Reshaping a nanobody against a VapC family toxin

The surface this nanobody covers is made of helices and neighbouring loops, where hydrophobic side chains lie among glutamates and exposed backbone. It belongs to a VapC family toxin from a type II toxin-antitoxin system of Pseudomonadota.

Target sequence: MIVLDTHALLWWVNGDSQLSQSALETIEHELLADDGEILISAISAWEIALLVEKERLTLSMAIDDWLDTVEEIEGVRIVAVDAATAVESTRLPESSTKTRQIG

Starting nanobody: QVQLQESGGGLVQAGGSLRLSCAASGITDKNYRMAWYRQTPGKQRERIAIISQKPFTVYVDSVKGRFTISRDDAKNTMYLQMNSLIPEDTAVYYCNLVNLNIEEISIFWGRGTQVTVSS

Predicted starting complex, target first:
């Protein structure tokens, strides 16, 4: 189980080299595992929607369709944030370049 | 508009080899990830090999060392070389493509090709 912050998610989806090779390998190994999961918090989904609204991120599809397609990638889930998850996850700007594992 | 066409399946004796191909047409973006899946009757489809654009490859343990995934970007074609085949490899093999363009994400599937390994 791996949690992606907002920038890690965007870099992974875009094939961006700012995502380190070791982070990419970790994500791909998790997605291959039978019980593997990549989790994206609802806060990250909201942050992406704000980037689109503020024209900092351009999509050629509706934001809802974009998020649905990301969740269709096998092993990827968008999860509701709770207090424990919100404390465990690192927020922008200090945490946007890291992946985090929730045990 | 992306379409995936698998080929190369068939009947082979245990210990034999097959090479599967997946030709992708209608590709307009350069950043995509491809994978091979397989499905036996009555079971869920399982992903067995992944190849990324910077070619990073990942395999499930059951095929590691026997199967090799590769891609030819000039032809937009992915391959699966299957060696040392065993009856447990009998399945319909599917090609999968995820278009990883941040502006437009999309997921495509091929129709599958049957591989049958006789003992």
């Amino acid at each position: 189980m791996i949690v992606l912050d907002t920038h890690a998610l965007l870099w992974w989806v875009n094939g961006d080299s700012q995502l380190s090779q070791s982070a990419l390998e970790t994500i791909e190994h998790e997605l291959l595992a039978d019980d593997g999961e990549i989790l994206i918090s609802a806060i990250s989904a909201w942050e992406i929607a704000l980037l689109v609204e503020k024209e900092r991120l351009t999509l050629s599809m509706a934001i809802d369709d974009w998020l649905d397609t990301v969740e269709e990638i096998e092993g990827v889930r968008i999860v509701a944030v709770d207090a424990a998850t919100a404390v465990e996850s690192t927020r922008l700007p200090e945490s946007s370049t890291k992946t985090r594992q929730i045990g | 508009q992306v379409q995936l066409q698998e080929s190369g399946g068939g009947l082979v004796q245990a210990g034999g080899s097959l090479r599967l191909s997946c030709a992708a047409s209608g590709i307009t973006d350069k950043n995509y990830r491809m994978a091979w899946y397989r499905q036996t009757p009555g079971k869920q489809r399982e992903r067995i090999a992944i190849i990324s654009q910077k070619p990073f490859t990942v395999y499930v343990d059951s095929v590691k060392g026997r199967f090799t995934i590769s891609r030819d970007d000039a032809k937009n074609t992915m391959y699966l070389q299957m060696n040392s085949l065993i009856p447990e490899d009998t399945a319909v093999y599917y090609c999968n493509l995820v278009n990883l363009n941040i502006e437009e994400i999309s997921i495509f599937w091929g129709r599958g090709t049957q591989v049958t390994v006789s003992s």

Every structure and binding outcome here is computed rather than measured. Residues are numbered sequentially along each chain, not by an antibody scheme.

At the start, the binder's CDR3 loop lays Leu100, Ile102, Ile105 and Ile107 across a patch that includes target Val13, Trp66 and Ile73. CDR2 meets the helix carrying target Glu25, Glu28 and Leu32, while CDR1 and the framework add polar contacts. Each step alters the parent sequence, meaning the best design so far.

The first step puts tyrosine in place of Ile105 in CDR3, and this variant of the parent sequence is a weaker predicted binder. Isoleucine rests against target Val13, Trp66 and Thr69, whereas the variant cannot be placed reliably. A broad ring may be too bulky here, and isoleucine stays.

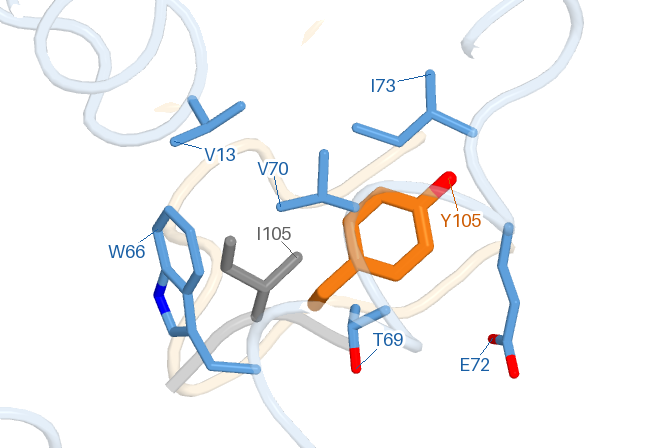
Tyrosine (orange) in place of Ile105 (gray), with target residues in blue, including Val13, Trp66 and Thr69. Each close-up shows one of several predicted models, with close polar atoms joined by dashes; the description keeps to bonds found in a majority of the models.

The sequence containing leucine in place of Lys54 and histidine in place of Phe56 in CDR2, plus tyrosine in place of Ile102 in CDR3, is predicted to bind about as tightly as before. Position 54 only grazes the target with either side chain. Histidine trades phenylalanine's packing on target Glu25 and Glu28 for Gln21 and Leu24, hydrogen bonding to Gln21, while binder Val58 picks up Glu28. Tyrosine keeps isoleucine's contacts with target Leu10, Asn14, Leu57 and Trp66. The exchanges may roughly balance, and none is carried forward.

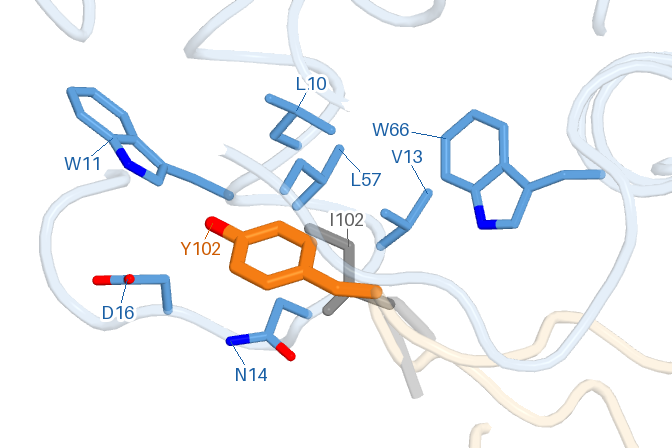
Tyrosine in place of Ile102, near target Leu10, Asn14, Leu57 and Trp66.

Summed up in a word, the prediction for valine in place of Leu100 in CDR3 is worse. Leucine leans on target Val13, and the variant has no dependable modelled position. Valine is also hydrophobic but shorter, so leucine's reach and shape probably matter. Leucine is retained.

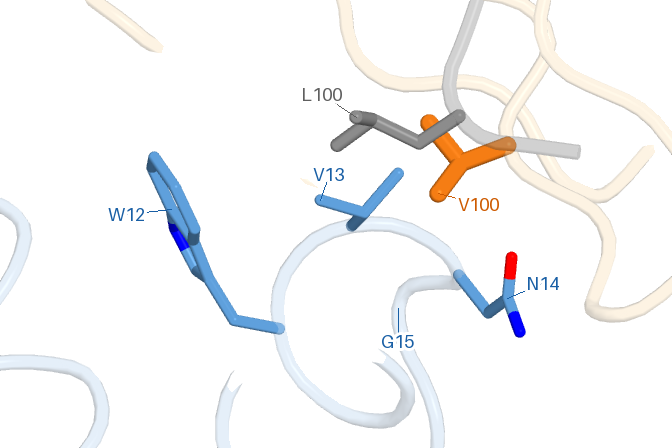
Valine in place of Leu100, near target Trp12, Val13, Asn14 and Gly15.

Arginine in place of Ile105 weakens predicted affinity and is set aside. Its contacts are uncertain, but putting a charge where isoleucine meets target Val13 and Trp66 would plausibly mean stripping water from it with little compensation.

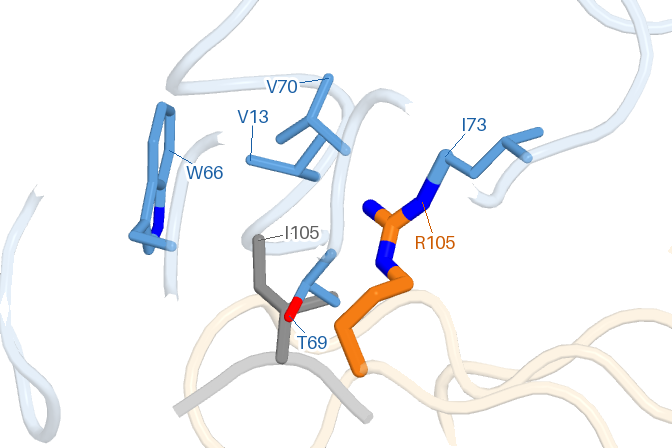
Arginine in place of Ile105, near target Val13, Trp66, Thr69 and Val70.

For threonine in place of Tyr59 in CDR2 together with valine in place of Leu100, computed binding shows a loss relative to the parent sequence. Tyr59 only brushes target Leu32, and the variant yields no trustworthy arrangement. The valine has already fared worse alone and could account for this result, leaving threonine's effect unknown. Neither is kept.

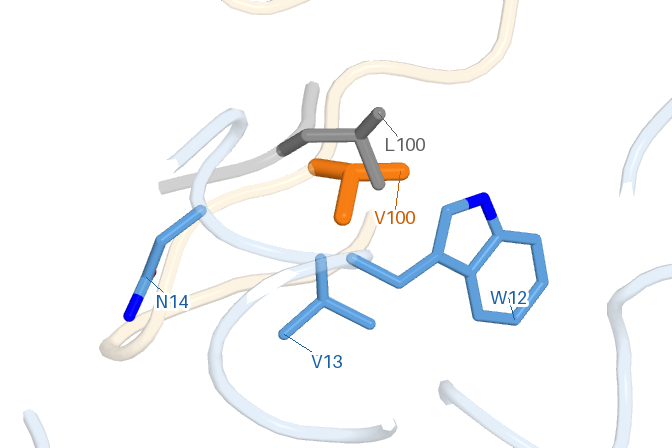
Valine in place of Leu100, near target Trp12, Val13 and Asn14.

With histidine in place of Leu100 and phenylalanine in place of Glu104, both in CDR3, the variant is a weaker predicted binder. In the parent sequence, leucine covers target Val13, while glutamate hydrogen bonds to target Ser60 and lies against Met61. Where the new rings would sit is unresolved, so either could be responsible, and both are dropped.

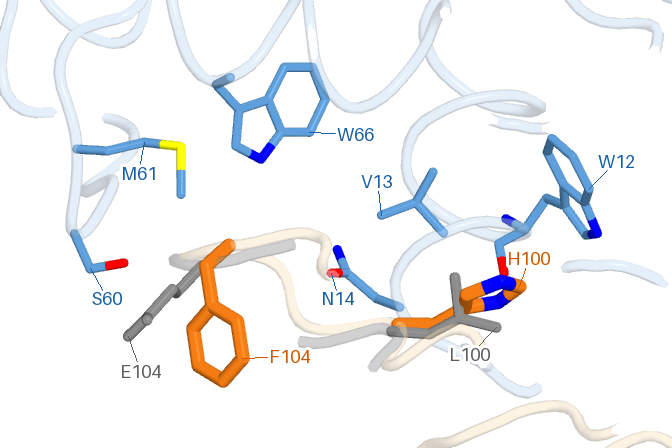
Histidine in place of Leu100 and phenylalanine in place of Glu104, near target Val13, Ser60 and Met61.

The sequence containing glycine in place of Leu100 and arginine in place of Ile102 is expected to bind more loosely. No reliable structure shows why. Glycine removes the side chain that meets target Val13, and arginine brings charge to a position beside target Leu10 and Leu57, so both could erode hydrophobic packing. The parent sequence stands.

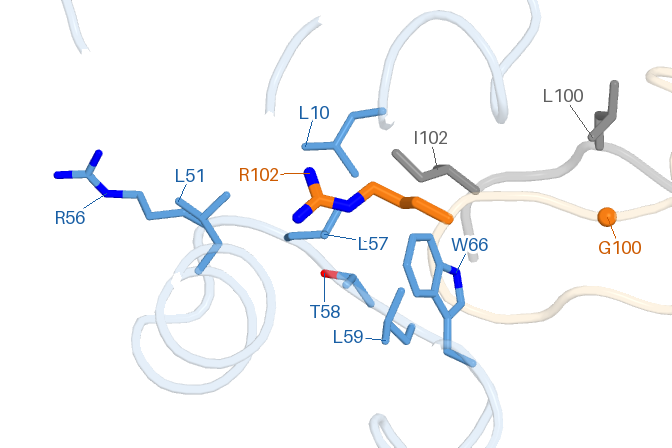
Glycine in place of Leu100 and arginine in place of Ile102, laid onto the earlier pose near target Leu10, Leu57 and Trp66.

In a word, the prediction for arginine in place of Lys54 in CDR2 is better. Lysine merely skims target Gly15 and Ser17, whereas arginine hydrogen bonds to the backbone of target Asp16 and Leu19 and rests on Leu24. Both are positive, so the gain probably comes from arginine's longer reach and its flat guanidinium group, which can donate hydrogen bonds in several directions. This variant becomes the parent sequence.

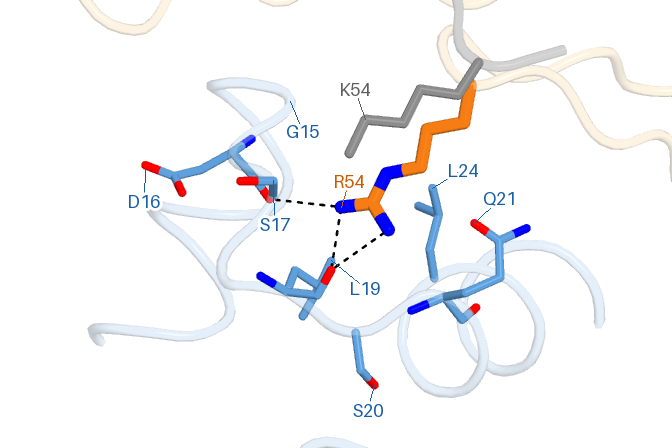
Arginine in place of Lys54, near target Asp16, Leu19 and Leu24.

Lysine in place of Ile105 greatly weakens predicted affinity. Isoleucine now nestles among target Val13, Trp66, Thr69 and Val70, while the variant's placement is unclear. As with arginine at this position, a charged tip seems ill suited to such nonpolar surroundings, and the substitution is discarded.

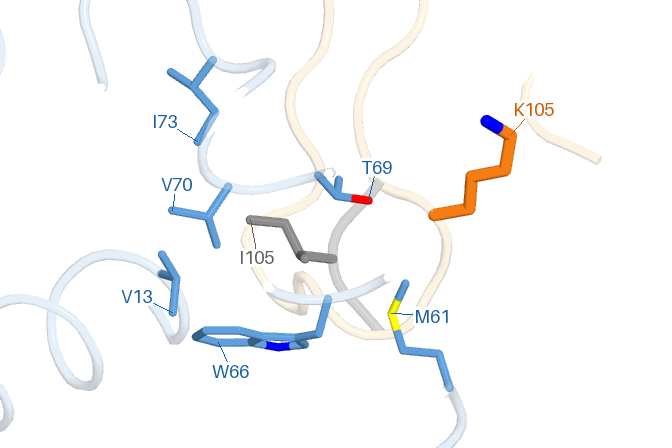
Lysine in place of Ile105, laid onto the earlier pose near target Val13, Trp66 and Val70.

For arginine in place of Ile107 in CDR3, computed binding shows a large loss. Isoleucine lies against target Thr69, Glu72 and Ile73. The glutamate might look like a partner for arginine, but no credible complex emerges to support that pairing. Compact nonpolar packing appears more useful here, and arginine is not adopted.

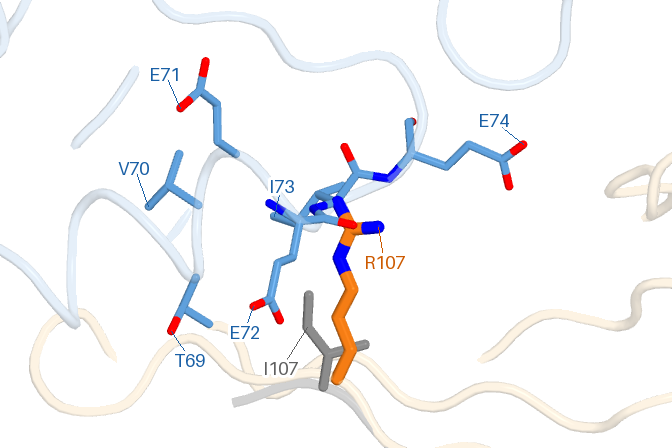
Arginine in place of Ile107, laid onto the earlier pose near target Thr69, Glu72 and Ile73.

With tyrosine in place of Glu103 in CDR3, the variant is a weaker predicted binder, so glutamate remains. Glu103 hydrogen bonds to target Ser60 through its own backbone, which tyrosine could in principle do too. The variant's geometry is uncertain, and the contacts do not explain the loss.

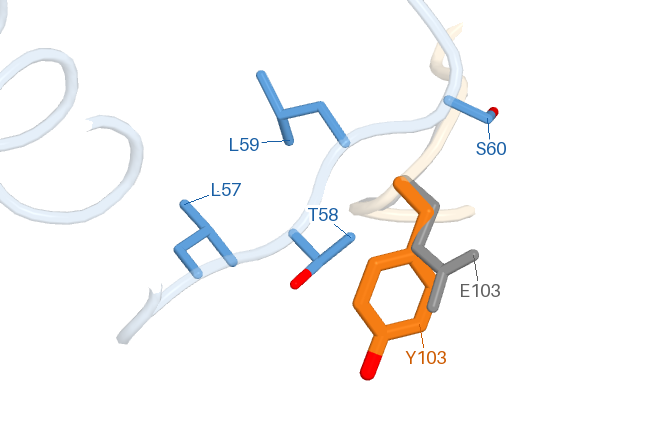
Tyrosine in place of Glu103, near target Thr58, Leu59 and Ser60.

The sequence containing lysine in place of Phe56 is predicted to bind far more loosely and is not kept. The ring spreads over target Leu24, Glu25 and Glu28, whereas the lysine variant has no well-defined fit. Glutamates have nonpolar stems as well as charged tips, and covering those stems may matter more here than offering an opposite charge.

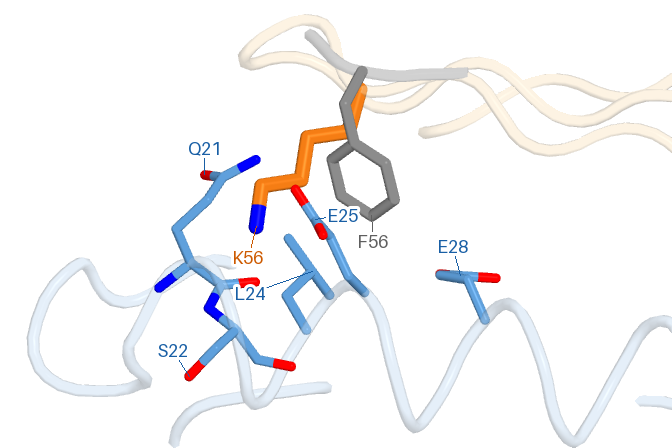
Lysine in place of Phe56, laid onto the earlier pose near target Leu24, Glu25 and Glu28.

Put briefly, the prediction for tyrosine in place of Phe56 with leucine in place of Ile105 is far better. Tyrosine keeps a ring on target Glu25 and Glu28, gives up Leu24, and gains packing and a hydrogen bond with His29. Leucine meets the same target residues as isoleucine, preserving the hydrophobic fit with different branching.

Elsewhere, binder Leu100 reaches target Gly15, binder Asn101 forms a backbone hydrogen bond with target Val13, and binder Glu103 meets target Thr58, while binder Glu104 loses its packing on target Met61. The added hydroxyl and a resettled CDR3 may both help, but their shares cannot be separated. Both substitutions enter the parent sequence.

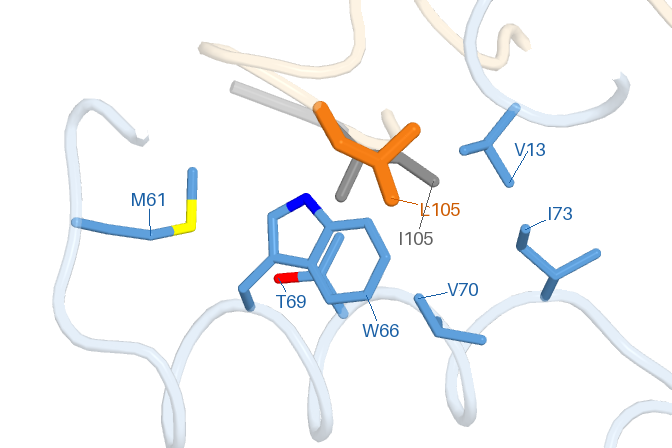
Leucine in place of Ile105, near target Val13, Trp66, Thr69 and Val70.

For valine in place of Tyr59, asparagine in place of Glu104 and valine in place of Ile107, computed binding shows a gain. Position 59 still has only a glancing contact with target Leu32. Asparagine hydrogen bonds to target Ser60, which the glutamate by now scarcely reaches. The smaller Val107 keeps target Glu72 but lets go of Thr69 and Ile73.

Binder Val98 takes up the packing on target Ile73, and framework Arg47 exchanges a hydrogen bond to the backbone of target Glu74 for bonds to that of Ala33 and Gly36. Shedding a negative charge may suit this acidic surface, though no substitution can be credited alone. All three are carried forward.

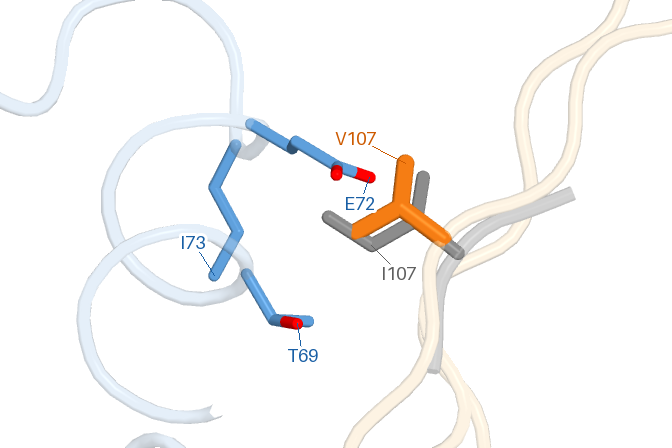
Valine in place of Ile107, near target Thr69, Glu72 and Ile73.

With lysine in place of Tyr56, the variant is a far weaker predicted binder. Lysine hardly reaches target Glu25 and Glu28, and the bond to His29 disappears. Binder Arg47, Gln53 and Arg54 also lose hydrogen bonds to the target backbone, suggesting that the ring helps seat the surrounding interface. Tyrosine stays.

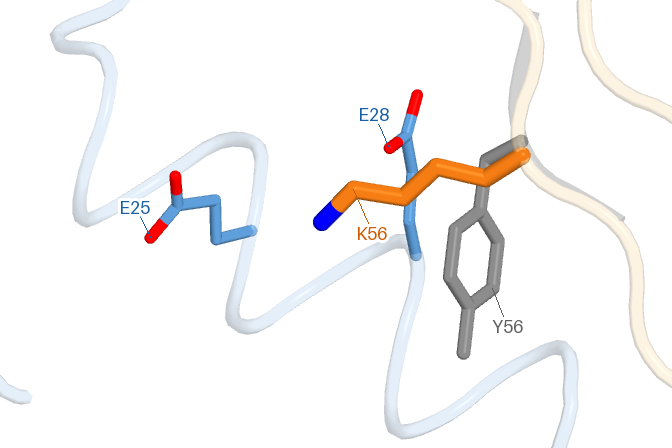
Lysine in place of Tyr56, with the old binder laid onto the new pose near target Glu25 and Glu28.

The sequence containing serine in place of Tyr56 is expected to bind far more loosely. Serine hydrogen bonds to target Glu28 but loses the ring's packing and the bond to His29. Binder Arg33 in CDR1 loses its salt bridge and packing with that same glutamate, and binder Arg47 its bond to target Ala33. A hydroxyl without the ring seems insufficient, and the parent sequence is unchanged.

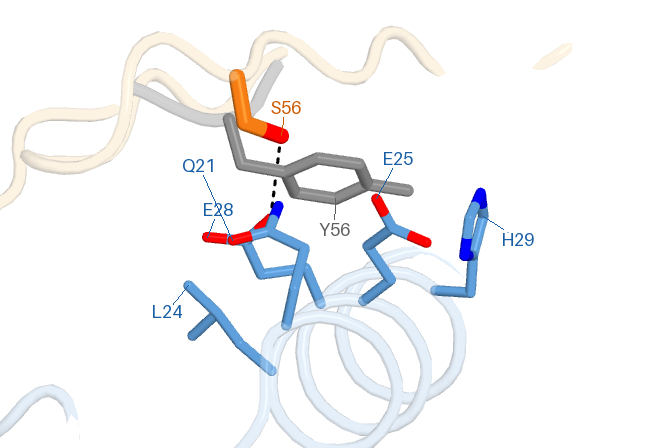
Serine in place of Tyr56, near target Glu25, Glu28 and His29.

In short, the prediction for glutamate in place of Arg54, glycine in place of Ser106 in CDR3 and isoleucine in place of Val107 is far worse. Glutamate finds no lasting contact, forfeiting arginine's hydrogen bonds to target Asp16, Leu19 and Gln21 and its packing on Leu24. Position 106 only grazes target Thr69 either way, and isoleucine regains target Thr69 and Ile73. In the framework, Arg45 loses a salt bridge with target Glu74, and Arg47 its bonds to target Ala33 and Gly36. The charge reversal is the likeliest cause, although this step does not isolate it. None is kept.

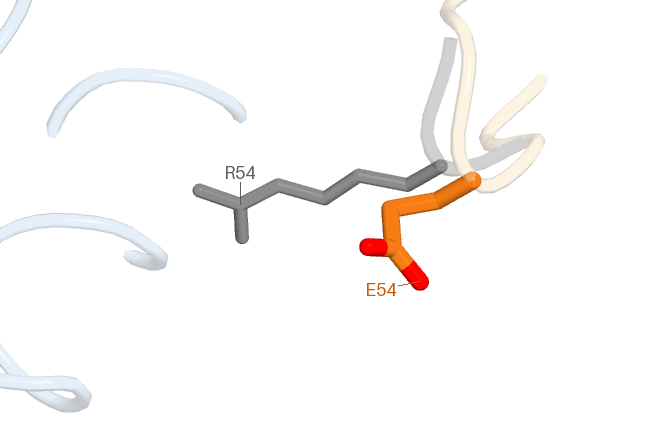
Glutamate in place of Arg54, with the old binder laid onto the new pose.

The best design overall carries Arg54, Tyr56, Val59, Asn104, Leu105 and Val107. It is predicted to bind far better than the starting nanobody, with a confidently modelled interface.

Final nanobody: QVQLQESGGGLVQAGGSLRLSCAASGITDKNYRMAWYRQTPGKQRERIAIISQRPYTVVVDSVKGRFTISRDDAKNTMYLQMNSLIPEDTAVYYCNLVNLNIENLSVFWGRGTQVTVSS

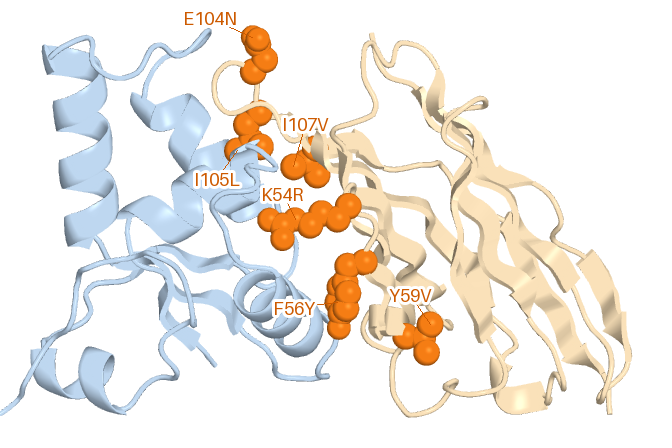
The final complex, with the target pale blue, the binder pale orange and the side chains that differ from the start as orange spheres.

Against this target, the predictions favor aliphatic side chains in CDR3: leucine at binder position 100 over target Val13, leucine or isoleucine at 105 beside target Trp66, and valine or isoleucine at 107 against target Glu72. Binder Ile102 covers target Leu10 and Leu57, while the backbone of binder Glu103, along with Asn104, holds target Ser60.

In CDR2, they favor arginine at 54 to bond with exposed target backbone and an aromatic ring at 56 across the target's glutamates, with tyrosine also reaching His29. Binder Arg33, Arg45 and Arg47 supply further salt bridges and hydrogen bonds. The predictions argue against shortening Leu100, tyrosine at 103 or 105, positive charge at 105 or 107, lysine or serine at 56, and probably negative charge at 54. Acidic as this surface is, they do not favor trading a well-packed side chain for a positive charge.